The target was a DUF6906 domain-containing protein from Bacillus infantis.

Target sequence: MSEEKKKRNKSEFPRWIELTYYDEKTGGILKYTGSAGDPNALFNLFDRLNLRKADVVQIFSNEHLIGEEEKNKLFDWVDKKRREKAEQMKNGKSPSRKQKEALQQANLDPAKHLIVKNLTKELHVINIETQRVAVIPA

Starting minibinder sequence: DSEEAKKIAEELSVEQLKDFFIFAGVFFATKKNEEFNEKAKAKVKKSTSKEELYEILLEYKEKLNVSEDDLKIIFDSYKDMIN

The two are predicted to dock like this:
């Protein structure tokens, strides 16, 4: 049984991110500090800030300076996830009546989701507002 | 003695394991363990043995206090990257 707690739980990483970057909107160098508990949280941060690898001056994770090899690998992954989400948003399909029912039973809003994969026993869906992917029973 | 570390060693080639260590380093390295992390990375770069890389992975997991769940999340993310 999983349990959510008010503070960071037993297996969180990285626990603290310090990011220095060129911000296109302001034209200056800005700093972000905060937590990112898993790779998806870190991706969402970079996506929200609209950051490319070239925009990032330095990254600290739990006060450790991320080296160039690590930064390159991280952005290979970030860029792949960006392309995948763009394709899912572009190629996703409106849910059928049965698929809307499946979404409702999984407590997801049918009006806010596209169908990415329709498999025999499961549906893969993406939320058009958050771009989060979920797998639900078909 | 780690189910997830065994899966990683089984599913990845030697070169992919070395690549995985770079990716995982982004998420596991801390200032507290920086010296250990740098030594482990050096061993990984020189290695040509999957058995050695597996042992380093176990040592890494223990020394950096990486849970099975965290290891699984990072491994799944790495697999998404290379596929």

All structures and binding effects described here are computed estimates that await experimental confirmation.

The first mutant changed binder alanine 29 to histidine and methionine 81 to glutamate. Ala29, in a loop, had rested against target His64, while Met81, in the fifth helix, had lain against target Lys73, Asp76 and Trp77. Predicted binding showed no clear change from the parent, meaning the best design so far, and the starting sequence was kept. His29 still met target His64, although binder Glu34 lost that contact. Glu81 stayed on target Trp77 and formed a salt bridge with Lys73, but repulsion from nearby Asp76 may have cancelled the benefit.

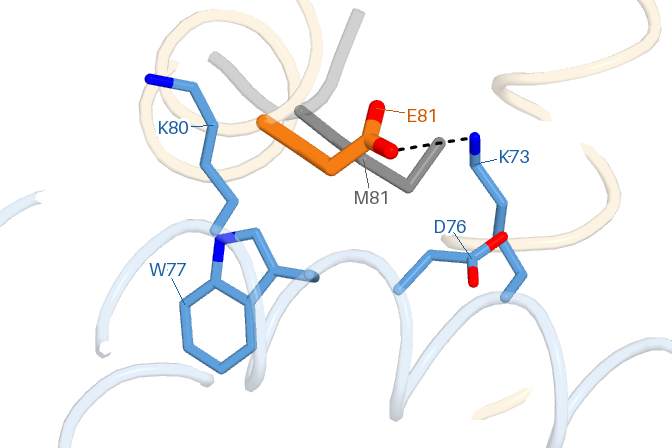
Methionine 81 to glutamate beside target Lys73, Asp76, Trp77 and Lys80, with the old side chain gray, the new one orange and target residues blue. Throughout, dashed lines are the polar contacts of just the one model drawn; the text counts only contacts that most of the models share.

Valine 26 to glutamine altered the binder's second helix, where the valine had nestled against target Glu70 and Leu74. Computed affinity was lower than the parent's, and the mutant was discarded. Gln26 kept both neighbors, reached target Ile66 and hydrogen-bonded to the backbone of Glu70. An amide gives up water to enter such greasy surroundings, and the new bond probably did not repay that cost.

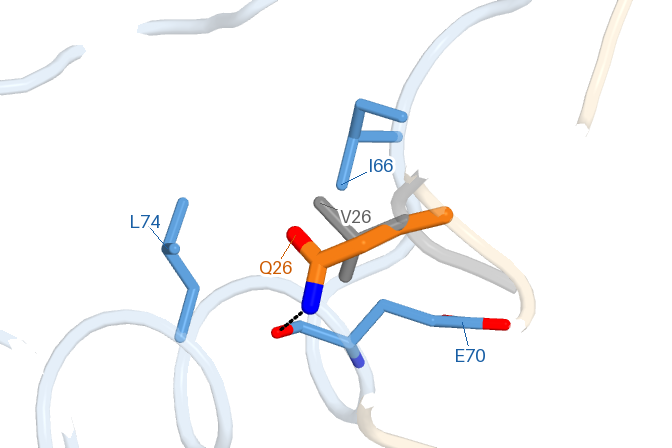
Valine 26 to glutamine among target Ile66, Glu70 and Leu74.

In the binder's fifth helix, isoleucine 74 to tyrosine replaced a side chain that had leaned on target Phe13 and Pro39. With tyrosine, predicted binding came out weaker, so isoleucine stayed. Tyr74 retained Pro39 and hydrogen-bonded to target Arg15, but left Phe13. Binder Asp19 and Ile22 also lost packing against the target helix bearing Glu69, Glu70 and Lys73, suggesting that the larger ring disturbed the fit well beyond its own site.

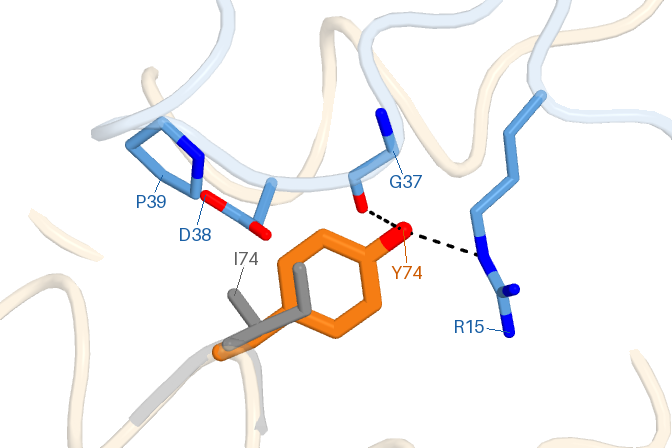
Isoleucine 74 to tyrosine near target Arg15, Gly37, Asp38 and Pro39, with the old binder superimposed on the new pose.

Glycine 25 to tyrosine was combined with methionine 81 to lysine. Binder Gly25, in the second helix, had only grazed target Glu70, and Met81 had lain along target Lys73, Asp76 and Trp77. Modelled binding moved downward, and neither replacement was kept. Tyr25 pressed against target His64 and Glu70, while Lys81 held on to Trp77 but brought a positive charge close to Lys73. Either crowding by the ring or charge repulsion could have been responsible.

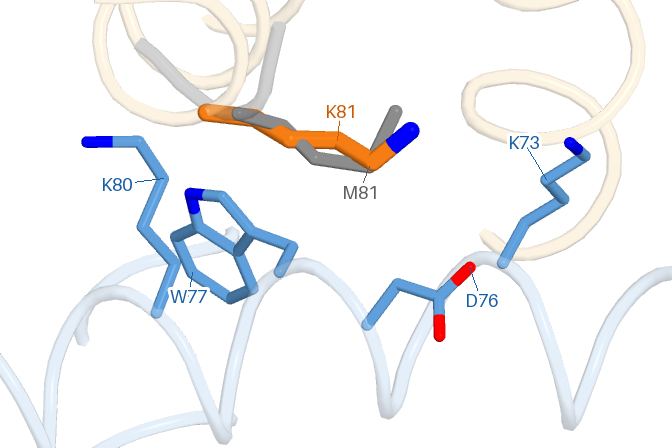
Methionine 81 to lysine beside target Lys73, Asp76, Trp77 and Lys80.

Asparagine 37 to histidine fell in the binder's third helix, at a residue that had just brushed target His64. This mutant was predicted to bind more tightly and became the parent. His37 made only glancing contact with target His64 and Glu70, but the backbone of binder Ala29 gained a hydrogen bond to target Arg15. The histidine may have helped to settle the neighboring loop, since its own contacts explained little.

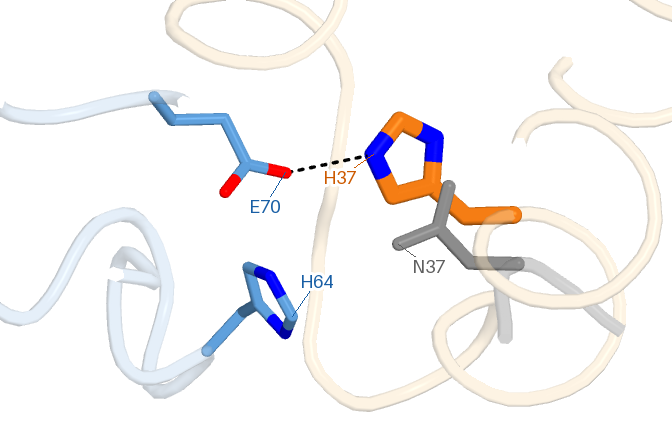
Asparagine 37 to histidine near target His64 and Glu70.

The next mutant paired phenylalanine 28 to tyrosine with lysine 31 to histidine. In the parent, Phe28, at the end of the second helix, had skimmed target Arg15. Lys31, in the following loop, had rested on target Glu63 and shared a backbone hydrogen bond with Asn62. The predicted effect on binding was downward, and the pair was dropped. His31 preserved both interactions, whereas Tyr28 found no lasting partner. Binder Phe27 and Asp70 came away from target Phe13, and binder Thr30 from target Asn62, a loosening that could not be assigned to either replacement alone.

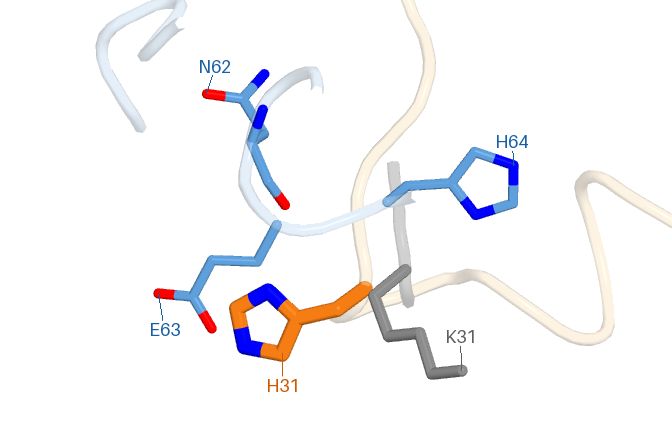
Lysine 31 to histidine beside target Asn62, Glu63 and His64.

Leucine 64 to arginine was tested with methionine 81 to isoleucine. Binder Leu64, in the fourth helix, had lain at the fringe of target Glu12, and Met81 against target Lys73, Asp76 and Trp77. Computed affinity was similar to that of the parent, which was retained. Arg64 formed a salt bridge with Glu12 and hydrogen-bonded to its backbone. Ile81 kept only Trp77 of the former partners and added a backbone hydrogen bond to target Lys80. These gains may have been offset as binder Ala29 lost its bond to target Arg15 and binder Ile74 left target Pro39.

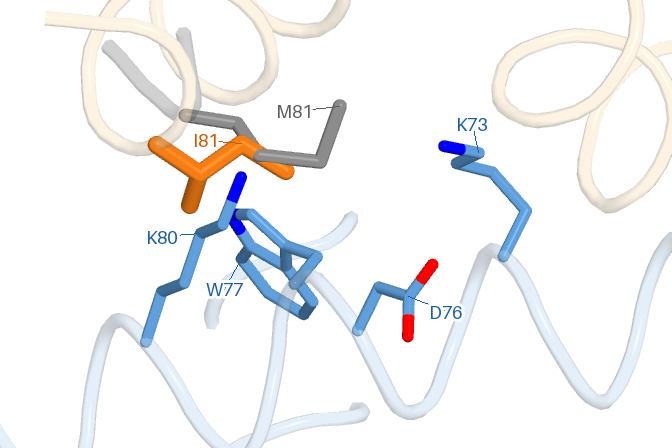
Methionine 81 to isoleucine beside target Lys73, Asp76, Trp77 and Lys80.

Phenylalanine 28 to tyrosine was also combined with isoleucine 82 to valine. Phe28 had been in marginal contact with target Arg15, and Ile82, near the binder's C-terminus, had had no regular partner. With these replacements, predicted binding came out weaker, and both were set aside. Tyr28 now lay against target Phe13, and Val82 brushed target Lys80. The contacts did not explain the decline, though the recurrence of Tyr28 cast suspicion on its added hydroxyl.

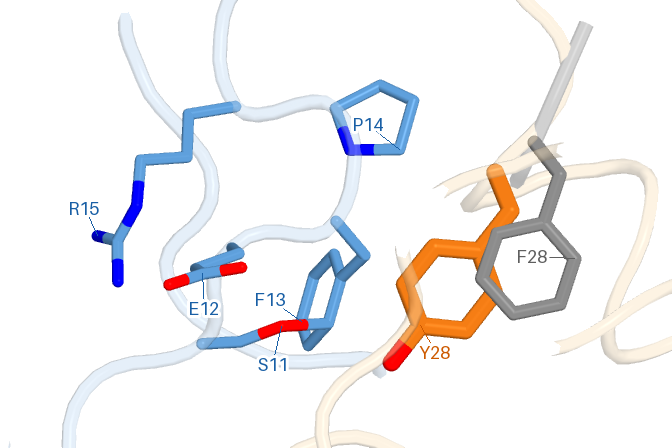
Phenylalanine 28 to tyrosine beside the target stretch from Ser11 to Arg15.

Another mutant changed phenylalanine 28 to histidine and lysine 31 to valine, exchanging the binder residues that had grazed target Arg15 and engaged target Asn62 and Glu63, respectively. Modelled binding fell steeply, and the parent stood. His28 hydrogen-bonded to Arg15, and Val31 still touched Glu63, but the backbone bond to Asn62 was gone and the binder had shifted on the target. Binder Phe27 lost its hold on target Phe13 and Arg15, while binder Phe23 moved from target Lys73 to Pro39. A more polar ring at 28, a branched residue in the loop, or both may have unseated this segment.

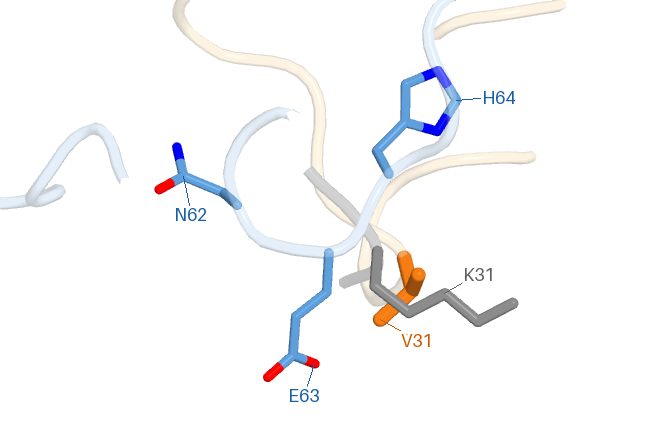
Lysine 31 to valine beside target Asn62, Glu63 and His64.

Phenylalanine 28 to tyrosine was then joined by glutamate 34 to leucine. Phe28 had skimmed target Arg15, while Glu34, in the binder's third helix, had both packed against and hydrogen-bonded to target His64. The mutant was predicted to bind far more loosely and was rejected. Tyr28 met target Phe13, and Leu34 remained against His64 but could not hydrogen-bond to it. The binder shifted, with Phe23 and Met81 leaving target Lys73, and Ala29 losing its bond to target Arg15. Because the other Tyr28 mutants had suffered less, loss of the glutamate plausibly added to the damage.

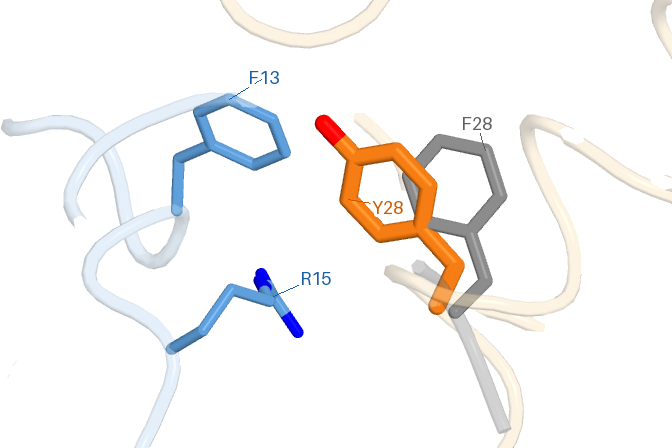
Phenylalanine 28 to tyrosine near target Phe13 and Arg15.

Alanine 40 to threonine altered a third-helix position that had made no persistent contact with the target. Predicted binding was essentially unchanged, and alanine was kept. Thr40 likewise stayed clear of the target. Binder Phe27 gained contact with target Trp77 as binder Met81 lost target Lys73, apparently an even exchange.

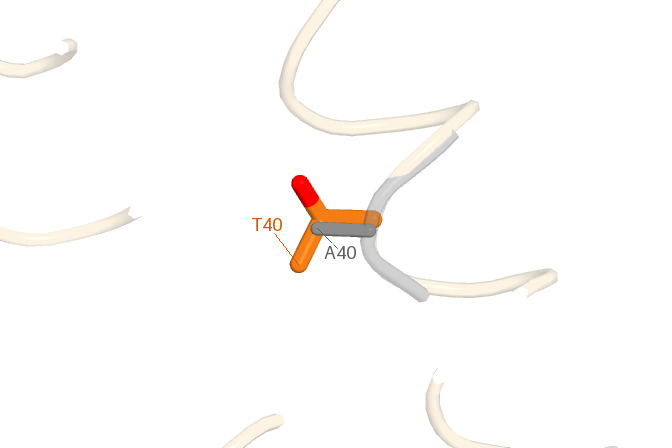
Alanine 40 to threonine, with no target residue close enough to be drawn.

Tyrosine 54 to lysine replaced a ring in the binder's fourth helix that had lain away from the interface. Computed affinity was similar, and the parent was unchanged. Lys54 also made no sustained contact, so its charge presumably had little to act upon.

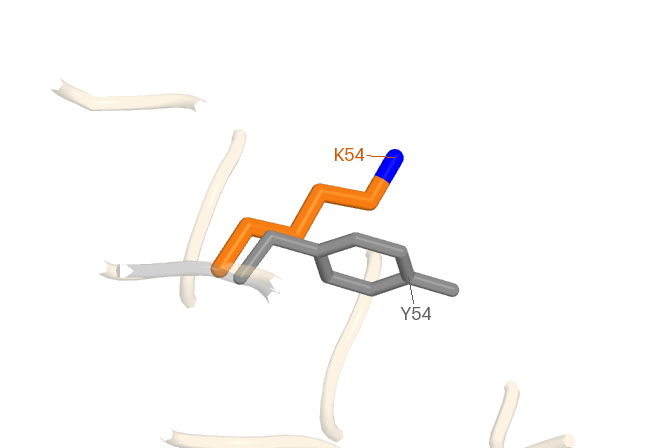
Tyrosine 54 to lysine, with no target residue near enough to show.

Isoleucine 22 to valine shortened a side chain in the binder's second helix that had rested on target Glu69, Glu70 and Lys73. With valine, predicted binding came out about equal to the parent's, and isoleucine was retained. Val22 reached the same residues, suggesting that the extra carbon of isoleucine was dispensable.

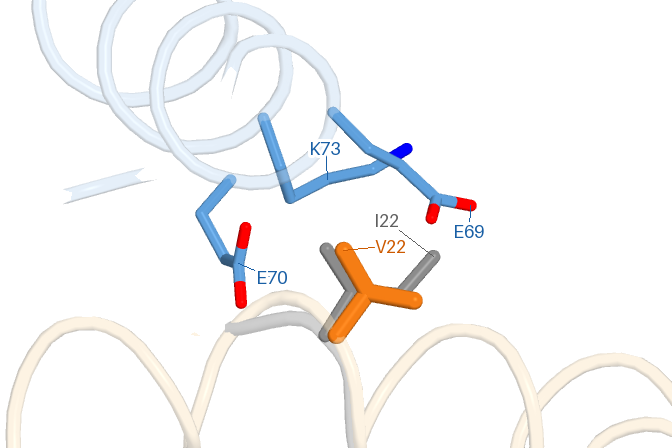
Isoleucine 22 to valine against target Glu69, Glu70 and Lys73.

Lysine 32 to glutamate was made together with serine 77 to glutamate. Binder Lys32, in a loop, had had no steady partner, and Ser77, in the fifth helix, had touched target Pro39. Modelled binding moved upward, and this mutant became the parent. Glu32 remained out of contact. Glu77 lay against target Pro39 and Trp77, hydrogen-bonded to the tryptophan and formed a salt bridge with target Lys81. Binder Phe27 also gained target Trp77, although binder Ile74 left target Pro39 and binder Asp70 approached the like-charged target Glu12. Glutamate suited this site in offering both a carbon stem for packing and a charged tip. It was the likelier source of the gain, but neither replacement was tested alone.

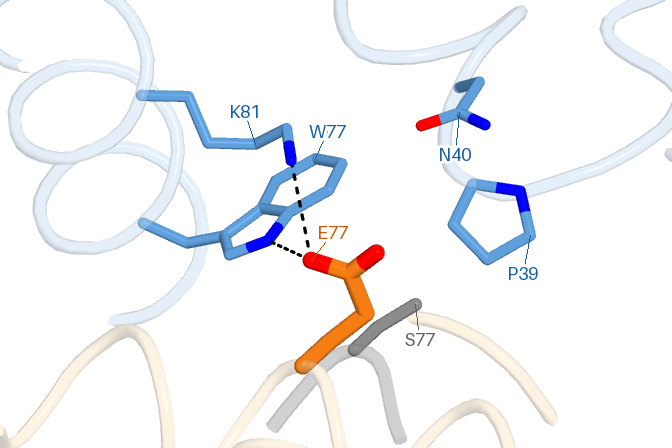
Serine 77 to glutamate among target Pro39, Asn40, Trp77 and Lys81.

Alanine 5 to valine fell in the binder's first helix, where the alanine had not engaged the target. The mutant was predicted to be indistinguishable from the parent and was not adopted. Val5 stayed outside the interface. Binder Lys41 gained a salt bridge to target Glu69 and binder Ile74 lost target Phe13, with no evident net effect.

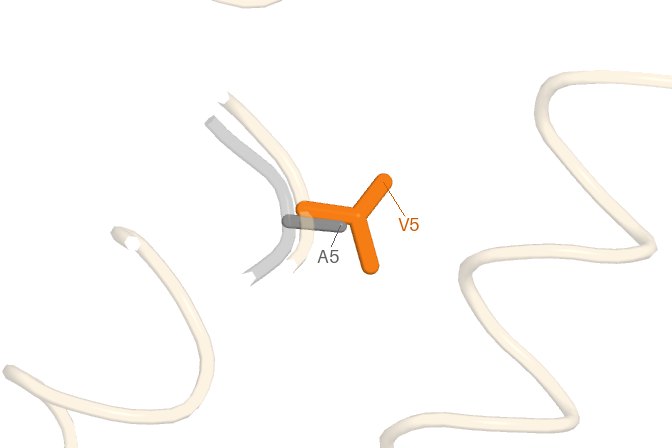
Alanine 5 to valine, with no target residue in drawing range.

Glutamate 4 to methionine, in the first helix, was paired with serine 47 to alanine, in a loop. Neither binder residue had made regular contact with the target. Predicted binding showed no clear direction of change, and the parent was kept. Both new side chains remained out of contact, and although binder Phe23 and Met81 slipped from target Lys73, those losses appeared to be tolerated.

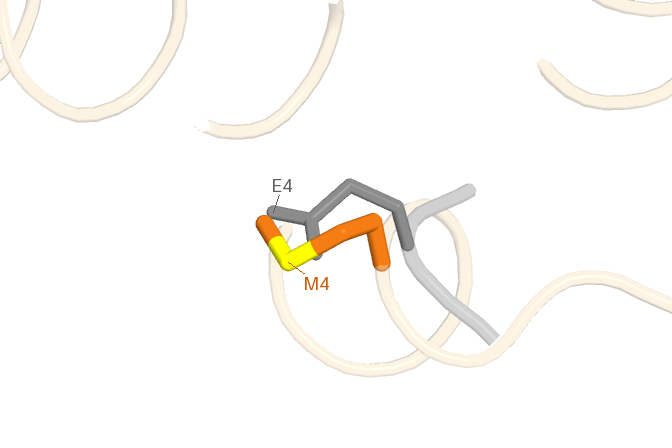
Glutamate 4 to methionine in the paired mutant, with no target residue close enough to be drawn.

Glutamate 4 to methionine was also examined alone, removing a binder charge that had had no partner on the target. Computed affinity was again similar, and the replacement was not carried forward. Met4 made no lasting contact, consistent with a position that had little bearing on recognition.

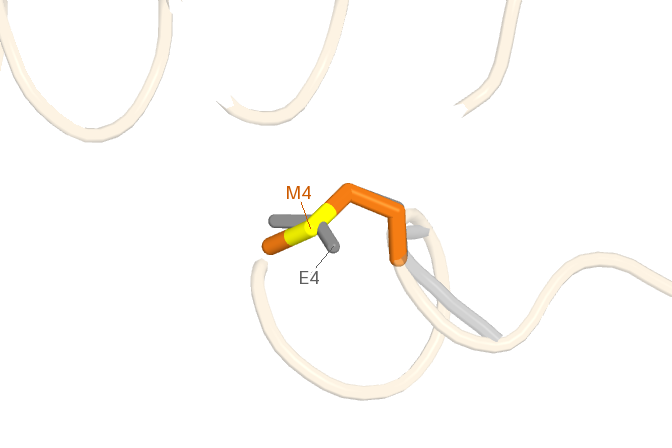
Glutamate 4 to methionine alone, with no target residue near enough to show.

The best design overall carried asparagine 37 to histidine, lysine 32 to glutamate and serine 77 to glutamate. It had a confidently modelled interface and was predicted to bind far better than the starting design.

Final sequence: DSEEAKKIAEELSVEQLKDFFIFAGVFFATKENEEFHEKAKAKVKKSTSKEELYEILLEYKEKLNVSEDDLKIIFDEYKDMIN

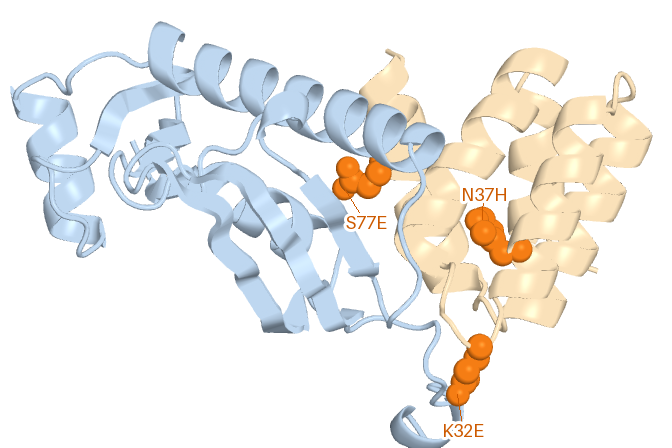
The whole final complex, with the target pale blue, the binder pale orange and the side chains that differ from the start as orange spheres.

The predictions favored a nonpolar center formed by the binder's second helix. There, Ile22 or a valine lay on target Glu69, Glu70 and Lys73, Phe23 on Lys73 and Trp77, Val26 on Glu70 and Leu74, and Phe27 on Phe13, Pro39, Leu42 and Trp77. The fifth helix extended this surface with binder Ile73 on target Pro39, binder Ile74 on target Phe13, and binder Met81 on target Lys73, Asp76 and Trp77.

Around that center, the favored design offered complementary polar groups. Binder Asp19 paired with target Lys73, binder Lys41 and Lys45 with target Glu70 and Glu69, and binder Glu77 with target Trp77 and Lys81. Binder Glu34 hydrogen-bonded to target His64, with the binder's His37 nearby, and the backbone from binder Phe27 to Lys31 was bonded to target Arg15 and Asn62.

The predictions argued against glutamine at binder position 26 and tyrosine at 74, even though each added a hydrogen bond. They also favored keeping Phe28 and, less certainly, Gly25, Lys31 and Glu34, and avoiding lysine at 81, although all of these were tested only in pairs. Replacements at binder positions 4, 5, 40, 47 and 54, away from the interface, brought no predicted advantage.